How does a small helical protein hold on to a surface whose chemistry changes from one patch to the next? The site considered here, on the divalent-cation tolerance protein CutA from Campylobacterales, places a helix rich in lysine and arginine near a loop with exposed backbone groups, and continues onto strands that mix glutamates with aromatic rings. Each binder side chain has to suit its own part of that surface, in both charge and shape. All structures and binding outcomes below come from computation, and none has been measured.

The target sequence is: MALVVLSTAPNKKEAKRLAKKLCKRRLAACVQTHKIQSYYHWQGAICAESEIALSIKTRKKHYKKIRKFLRSHHSYEVPQILAFTPCKIEKHYKKWLKKL

The starting design, a 93-residue minibinder, is: DQELIRATRRVIREMREAMARLKARLAANEGSHASPEANQLAARAQVLLDQLYDDFDKLVEGESPEVVELRKEIRRAASEGRFLISVVKQLNQ

Here is the predicted structure of the unmutated complex.
């Protein structure tokens, strides 16, 4: 079963390190990154910062290892880790992802 | 190596000192914009934050208890630094 895991990183260097290691360890079939502007509440204030978003294409069976990897290799105290199951997947892409 | 650990501990101390001063200035701020000193402290904190991320990256593979603890210290200092820098940026908008 396919899974998409969303995370962030503070800069391109960390995002690249996380993405490459996830792929090399075969925990992700693909990791896409892009620049984002984040806004959030923290201690009664609105915070704003530039970050790098990571979109991790994987299988559900790898989730626990991905969570453990991110918790140990991420520079944030509480990194974003959100997992979603796609409701539909194109069949050729699904076959490719299953090889993971 | 011990040289990287010592340098990293120095950056953490400098960040904590800058953050303590920034907190004091923000608590005293009654204006619609951050004071010149608060802006200078935020700029300093940003430089130190970038250094903390670089040091974390160099330490990420280390498994010794000392390095594991140092990474935790970096995470905490960086988290507070990100917050305070954002508060200053928001005051100036």
């Amino acid at each position: 079963m396919a899974l998409v895991v969303l995370s962030t990183a503070p800069n391109k260097k960390e995002a690249k390190r996380l993405a490459k290691k996830l792929c090399k360890r075969r925990l992700a079939a693909c990791v896409q990154t892009h620049k984002i502007q984040s806004y959030y509440h923290w201690q009664g204030a609105i915070c704003a910062e530039s970050e790098i978003a990571l979109s991790i294409k994987t299988r559900k069976k790898h989730y626990k290892k991905i969570r453990k990897f991110l918790r140990s290799h991420h520079s944030y105290e509480v990194p974003q880790i959100l997992a979603f199951t796609p409701c539909k997947i194109e069949k050729h892409y699904k076959k490719w992802l299953k090889k993971l | 190596d011990q040289e990287l650990i010592r340098a990293t501990r120095r950056v953490i101390r400098e960040m904590r000192e800058a953050m303590a001063r920034l907190k004091a200035r923000l608590a005293a701020n009654e204006g619609s914009h951050a004071s010149p000193e608060a802006n200078q402290l935020a700029a300093r904190a940003q430089v130190l934050l970038d250094q903390l991320y670089d040091d974390f990256d160099k330490l990420v593979e280390g498994e010794s208890p000392e390095v594991v603890e140092l990474r935790k210290e970096i995470r905490r200092a960086a988290s507070e630094g990100r917050f305070l820098i954002s508060v200053v940026k928001q005051l100036n908008q």

The binder meets the target through its second and third helices and a loop residue just after the second. Each trial makes one substitution in the binder and compares the variant with the working design, the best so far. A substitution is kept only if predicted binding improves.

Trial 1 is E61Y, at the binder loop glutamate that forms a salt bridge with target K21. With this substitution, predicted affinity falls sharply. The variant cannot be placed reliably on the target, so its contacts are unknown. Losing the charge pair may contribute, although that alone need not explain so large a drop.

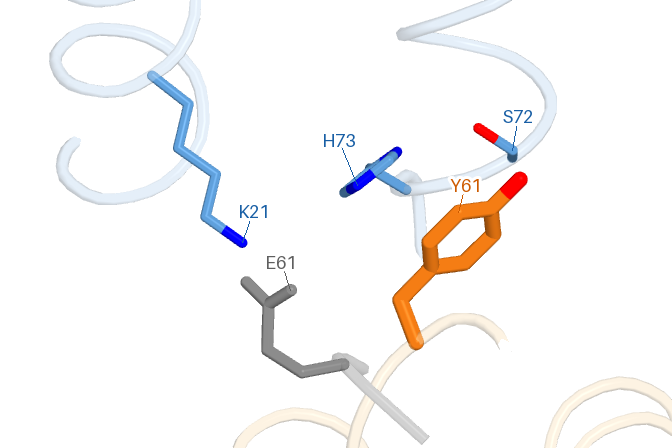
E61Y laid onto the earlier design's pose near target K21, S72 and H73, with the old side chain gray, the new one orange and target residues blue. Throughout, dashed lines are the polar contacts of just the one model drawn; the text follows the consensus of the predictions, so the two can differ.

Trial 2, R82L, replaces an arginine in the third helix that pairs with target E49 and E51 and rests against target Y76. Scored against the working design, the variant's predicted binding is judged far worse. No dependable bound arrangement emerges. Leucine is shorter and uncharged, and probably leaves the target's carboxylates without a partner.

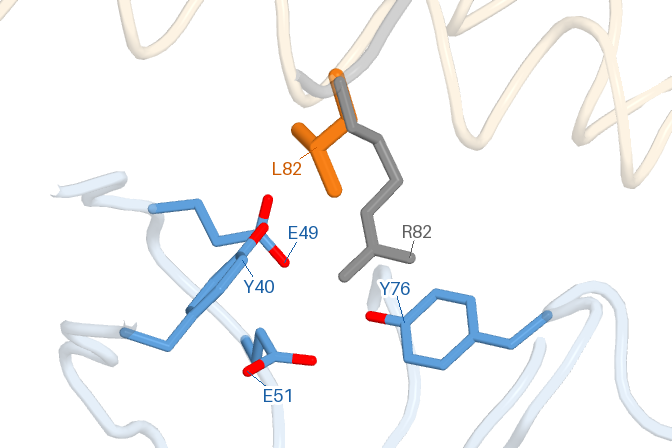
R82L laid onto the earlier design's pose near target Y40, E49, E51 and Y76.

Trial 3 tests D57Y in the second helix, where the aspartate lies against target K13 and forms salt bridges with both K13 and R17. Here, computed binding is weaker than that of the working design. The tyrosine touches only R17, and binder V60 loses its own contact with that arginine. A ring can lie along a basic side chain, but seems a poor exchange for a complementary charge.

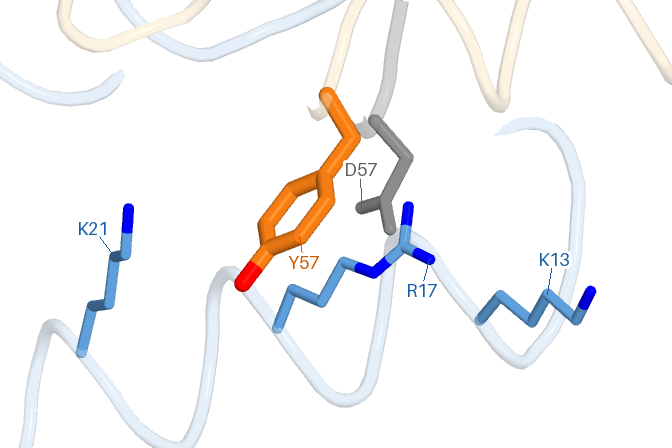
D57Y beside target K13, R17 and K21.

Trial 4 makes R75Y in the third helix. This arginine hydrogen-bonds to the backbone of target S72 and H74 while lying along target S75, Y76 and E77. In the variant, the modelled association is weaker than in the working design. Its placement is uncertain, but a rigid phenol is unlikely to reproduce the way a guanidinium group donates hydrogen bonds to neighboring carbonyls.

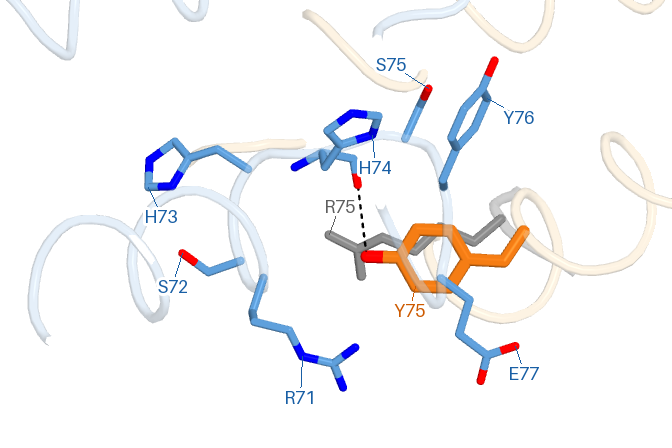
R75Y beside target residues R71 through E77.

Trial 5 introduces S79D, one turn further along that helix, where the serine hydrogen-bonds to target E77. Modelling suggests that the binder gains affinity, and the variant becomes the working design. The aspartate hydrogen-bonds to the backbone of E77, despite sitting near that residue's negative charge. Binder E80 now touches target W42, binder R82 hydrogen-bonds to target Y40, and binder F83 exchanges target Q43 for Y40. The backbone bond and the wider adjustment may together outweigh the repulsion, which a judgment based on charge alone would miss.

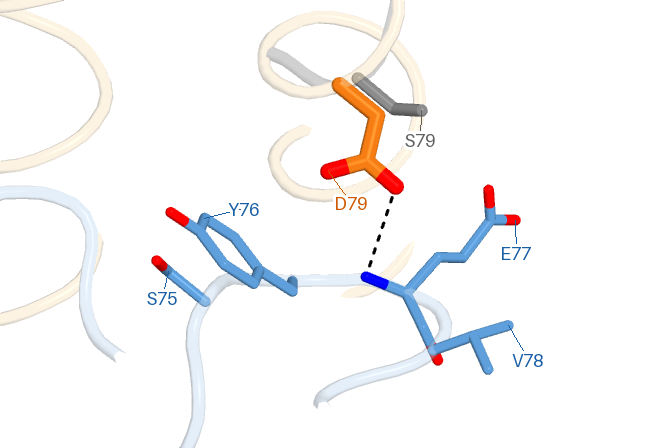
S79D beside target S75, Y76, E77 and V78.

Trial 6, Y53R, changes a tyrosine in the second helix that rests on target P10 and S75. Predicted affinity drops steeply. The arginine keeps the P10 contact but misses S75, and binder V60 comes away from target R17. A flat ring probably covers this patch better than a flexible, charged chain does.

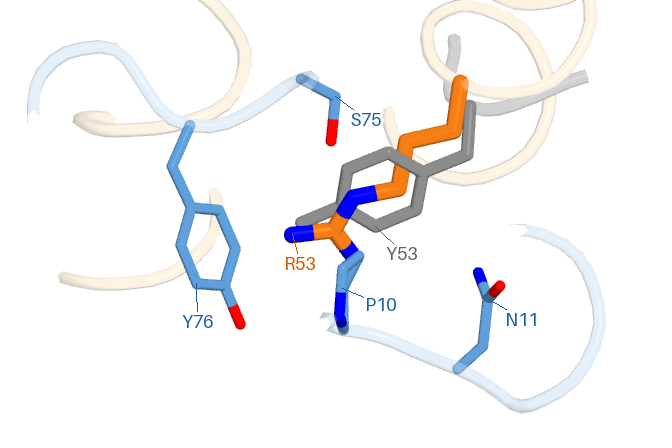
Y53R beside target P10, N11, S75 and Y76.

Trial 7 is F83K, at a phenylalanine in the third helix that lies against target Y40, W42 and C47. The variant's computed binding is judged better, so K83 joins D79 in the working design. Lysine touches the same residues, and binder V87 gains contact with W42, though binder R82 loses its hydrogen bond to Y40. Lysine's hydrocarbon stem can lie along rings, and its positive tip may suit the aromatic and acidic surroundings. An aromatic patch does not always need an aromatic partner.

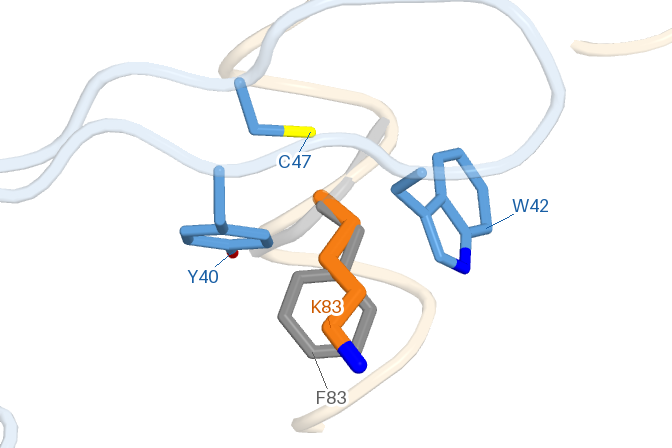
F83K beside target Y40, W42 and C47.

Trial 8 tests S86V in the third helix, where serine touches target C47 and hydrogen-bonds to the backbone of target A48. Predicted binding is much weaker than that of the working design. Valine contacts C47 and E49 but has no hydroxyl to offer A48. Binder R76 gains a contact with target E77, while binder E80, K83 and Q90 lose theirs with target W42, C47 and A48, respectively. The branched side chain may keep the helix from settling against the strand.

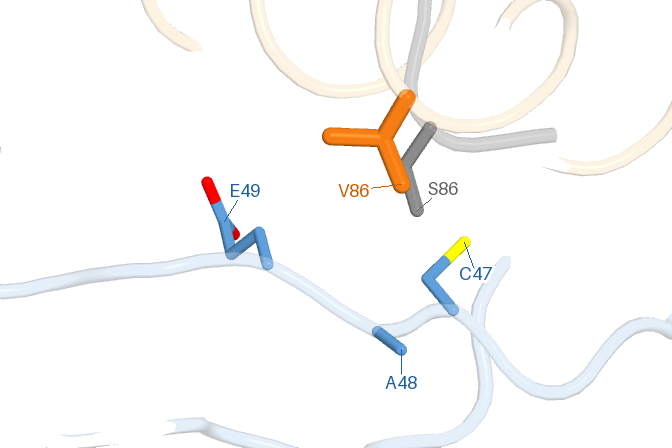
S86V beside target C47, A48 and E49.

Trial 9 makes R75H. In the current working design, the arginine hydrogen-bonds to the backbone of target R71, S72 and H74 and runs alongside target S75, Y76 and E77. The variant is expected to hold the target less tightly. Histidine preserves the contacts along the loop and the bond to H74, but loses the bonds to R71 and S72. It appears to lack the reach and the donors to engage the whole set.

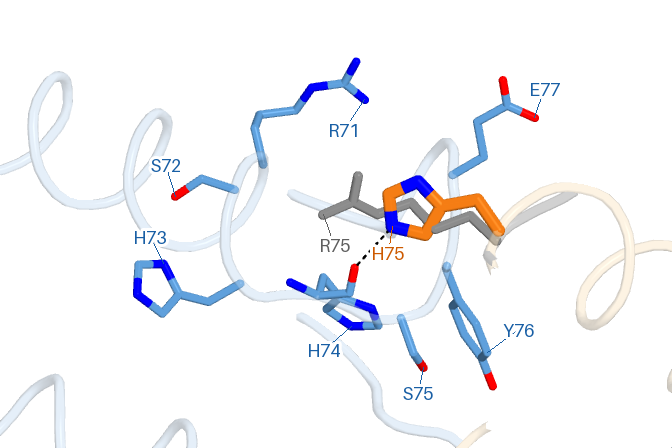
R75H beside target residues R71 through E77.

Trial 10, R82K, alters the arginine that now lies against target E49 and Y76 and forms a salt bridge with E49. Modelling suggests that the binder loses affinity. Lysine keeps the salt bridge but not the Y76 contact. Binder D79 also loses its bond to the target E77 backbone, and binder Q90 leaves target A48. Positive charge seems to be only part of the job, with arginine's flat end group supplying a fit that lysine lacks.

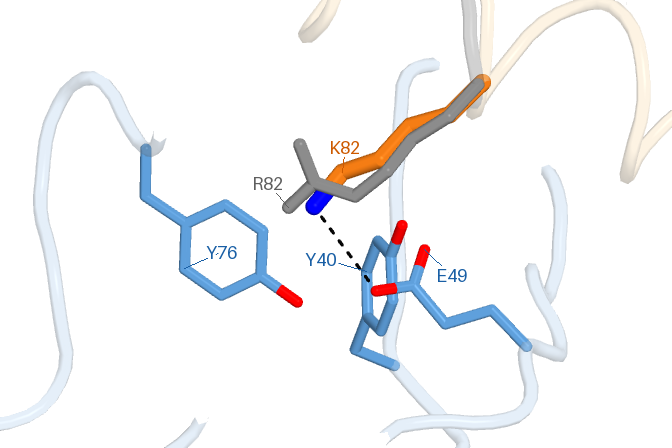
R82K beside target Y40, E49 and Y76.

Trial 11 is D79H, replacing the aspartate that bonds to the backbone of target E77 close to its like-charged side chain. Computed affinity falls. Histidine only grazes target W42 and E77. Binder K83 gains a hydrogen bond to target Y40 and a salt bridge with target E49, and binder R76 touches E77, yet these do not compensate. The backbone bond seems to be worth more than relief from the repulsion.

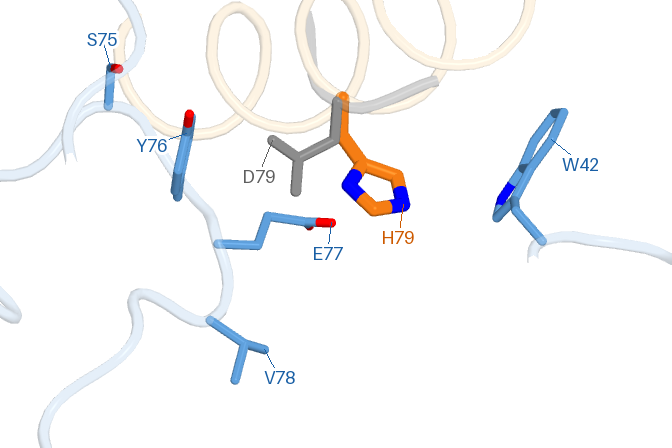
D79H beside target W42, S75, Y76, E77 and V78.

Trial 12 tests R75D, at the arginine that bonds to the backbone of target R71, S72 and H74. The variant's predicted binding is judged far worse, and the model finds no trustworthy placement for it. Aspartate is short, cannot normally donate hydrogen bonds to carbonyls, and would bring negative charge toward target E77, all of which plausibly count against it.

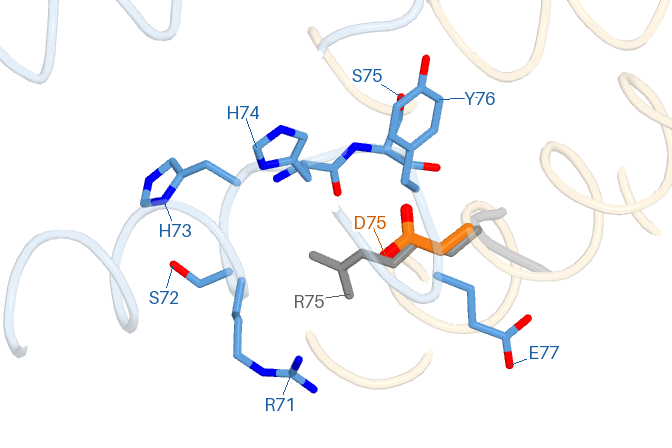
R75D beside target residues R71 through E77.

Trial 13 makes V60Y in the second helix, where valine sits against target R17 and H73. Modelled binding is far weaker than that of the working design. Tyrosine keeps both contacts and extends to target K21, so the contacts alone do not explain the loss. The ring may simply be too large for the space that valine fills.

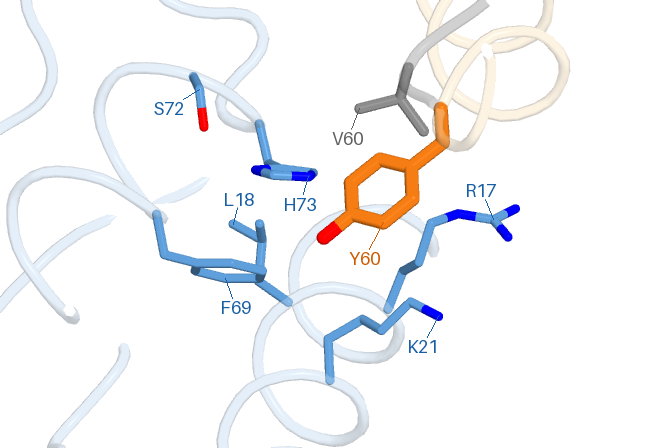
V60Y beside target R17, L18, K21, F69, S72 and H73.

Trial 14, R75F, puts phenylalanine in place of the arginine that follows the target loop and bonds to the backbone of target R71, S72 and H74. The predicted association is much weaker than in the working design. No bound geometry can be trusted. Phenylalanine has no side-chain donor at all, and the result fits the view that this position needs hydrogen bonds more than nonpolar bulk.

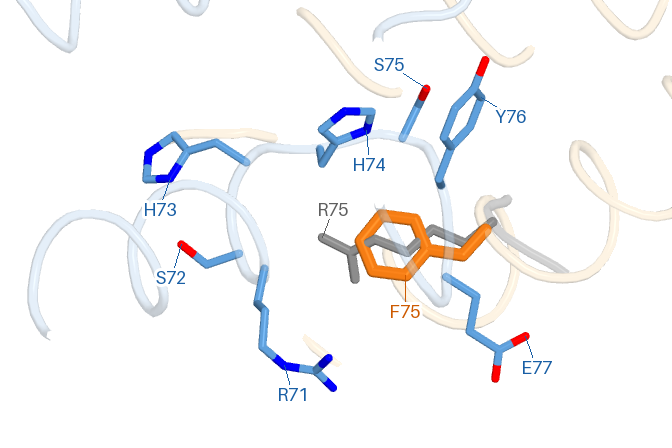
R75F beside target residues R71 through E77.

Trial 15 is D57F. The aspartate forms salt bridges with target K13 and R17, while also lying near the like charge of target E14. Modelling suggests a loss of affinity. Phenylalanine rests against both K13 and R17 but can pair with neither charge. As with tyrosine, giving up the salt bridges appears to cost more than a ring returns.

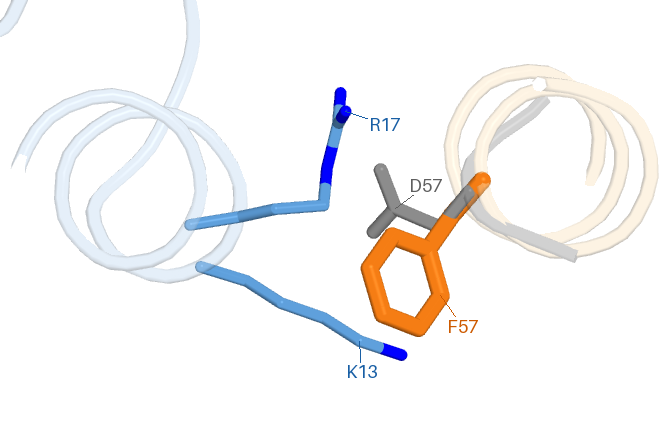
D57F beside target K13 and R17.

Trial 16 tests E61W, at the loop glutamate that now pairs with target K21 and R25. Predicted affinity holds roughly steady, and the working design keeps its glutamate. Tryptophan lies against target R17, K21, F69 and H73, and this broad contact may repay the lost salt bridges. Negative charge is therefore not indispensable here in the model. Why tyrosine fares so much worse is unclear, though it is tested in an earlier design.

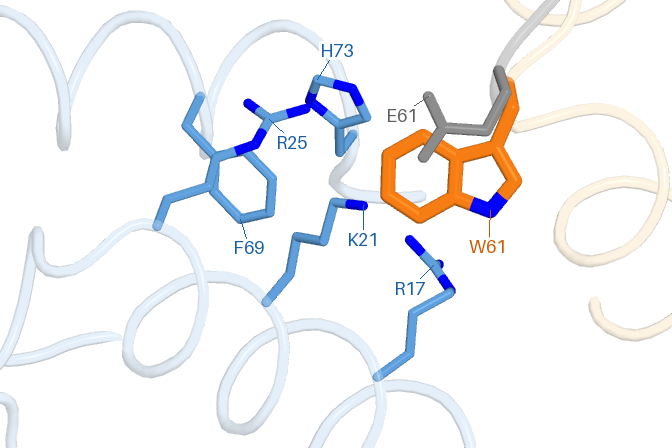
E61W beside target R17, K21, R25, F69 and H73.

Trial 17 makes R82Q, at the arginine that pairs with target E49 and touches target Y76. The variant's computed binding is judged far worse. Glutamine still touches E49, but the salt bridge and Y76 contact are gone, as is the bond from binder D79 to the target E77 backbone. Both neutral replacements cost more than lysine does, suggesting that charge matters greatly here and arginine's shape adds to it.

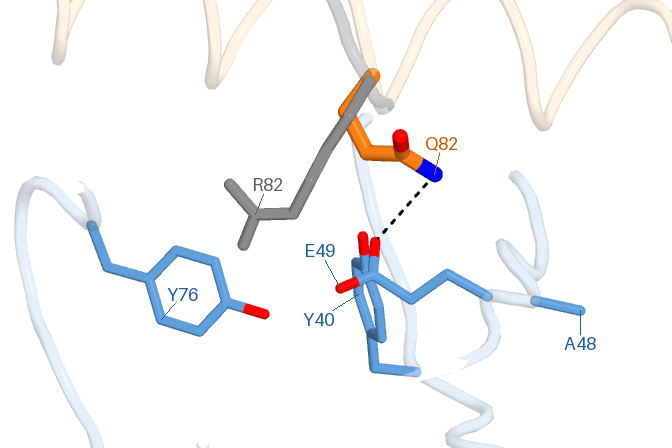
R82Q beside target Y40, A48, E49 and Y76.

Trial 18, Q90W, changes a glutamine near the end of the third helix that touches target A48. Predicted binding is stronger than that of the working design, and the substitution is kept. Tryptophan spreads across target Y39, I46 and A48. Binder S86 gains a backbone-to-backbone hydrogen bond with A48, binder R82 regains its bond to target Y40, and binder R76 touches target E77. The indole probably covers a nonpolar patch that glutamine leaves largely unused, which may also steady the helix.

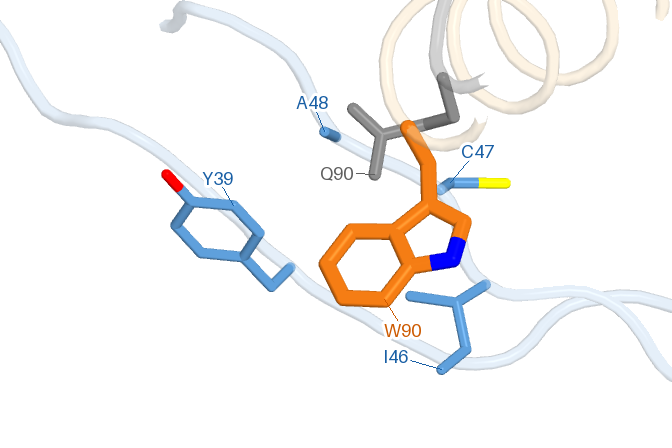
Q90W beside target Y39, I46, C47 and A48.

Trial 19 is R71K in the binder's third helix, where the arginine only brushes target S72. The variant is expected to bind about as tightly as the working design, and is not adopted. Lysine makes no lasting contact with the target, while binder E61 gains a hydrogen bond to target H73. A conservative change at the rim of the interface probably has little to disturb.

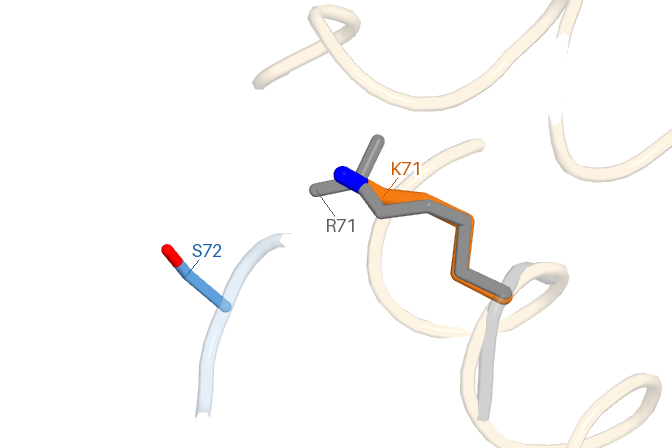
Binder substitution R71K beside target S72.

The best design overall carries S79D+F83K+Q90W. It is predicted to bind far better than the starting design, and its interface is modelled with confidence.

Its sequence is: DQELIRATRRVIREMREAMARLKARLAANEGSHASPEANQLAARAQVLLDQLYDDFDKLVEGESPEVVELRKEIRRAADEGRKLISVVKWLNQ

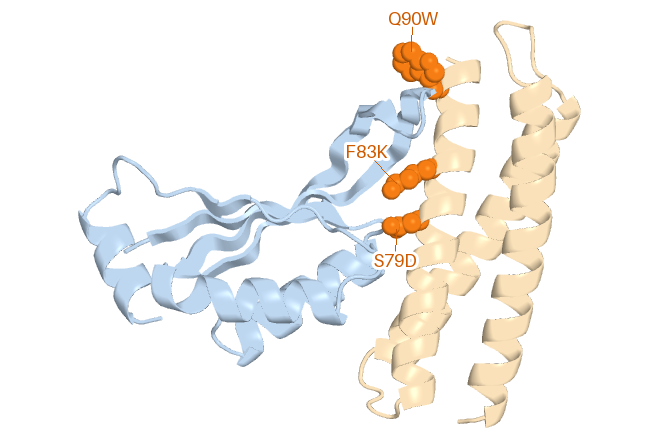
The whole final complex, with the target pale blue, the binder pale orange and the side chains that differ from the start as orange spheres.

Along the binder's second helix, the predictions favor an aromatic Y53 over target P10 and S75, an acidic D57 facing target K13 and R17, and a compact V60 against target R17 and H73. Binder D54 and F56 also contact the target, but are untested. Loop position 61 accepts glutamate for charge pairing or tryptophan for broad contact.

Along the third helix, the predictions favor arginine at 75 to bond with the target backbone around S72 and H74, and arginine at 82 to pair with target E49 while touching Y76. They favor aspartate at 79 for the target E77 backbone, lysine at 83 against target Y40 and W42, a small hydrogen-bonding serine at 86 beside target A48, and tryptophan at 90 over target Y39, I46 and A48.

They argue against replacing the arginines at 75 and 82, even with another basic residue, and against arginine at 53, rings at 57, tyrosine at 60 or 61, histidine at 79 and valine at 86. Added bulk helps in these models at the nonpolar patch by the end of the third helix, while the middle of the interface favors side chains that meet the target's charges and backbone groups precisely.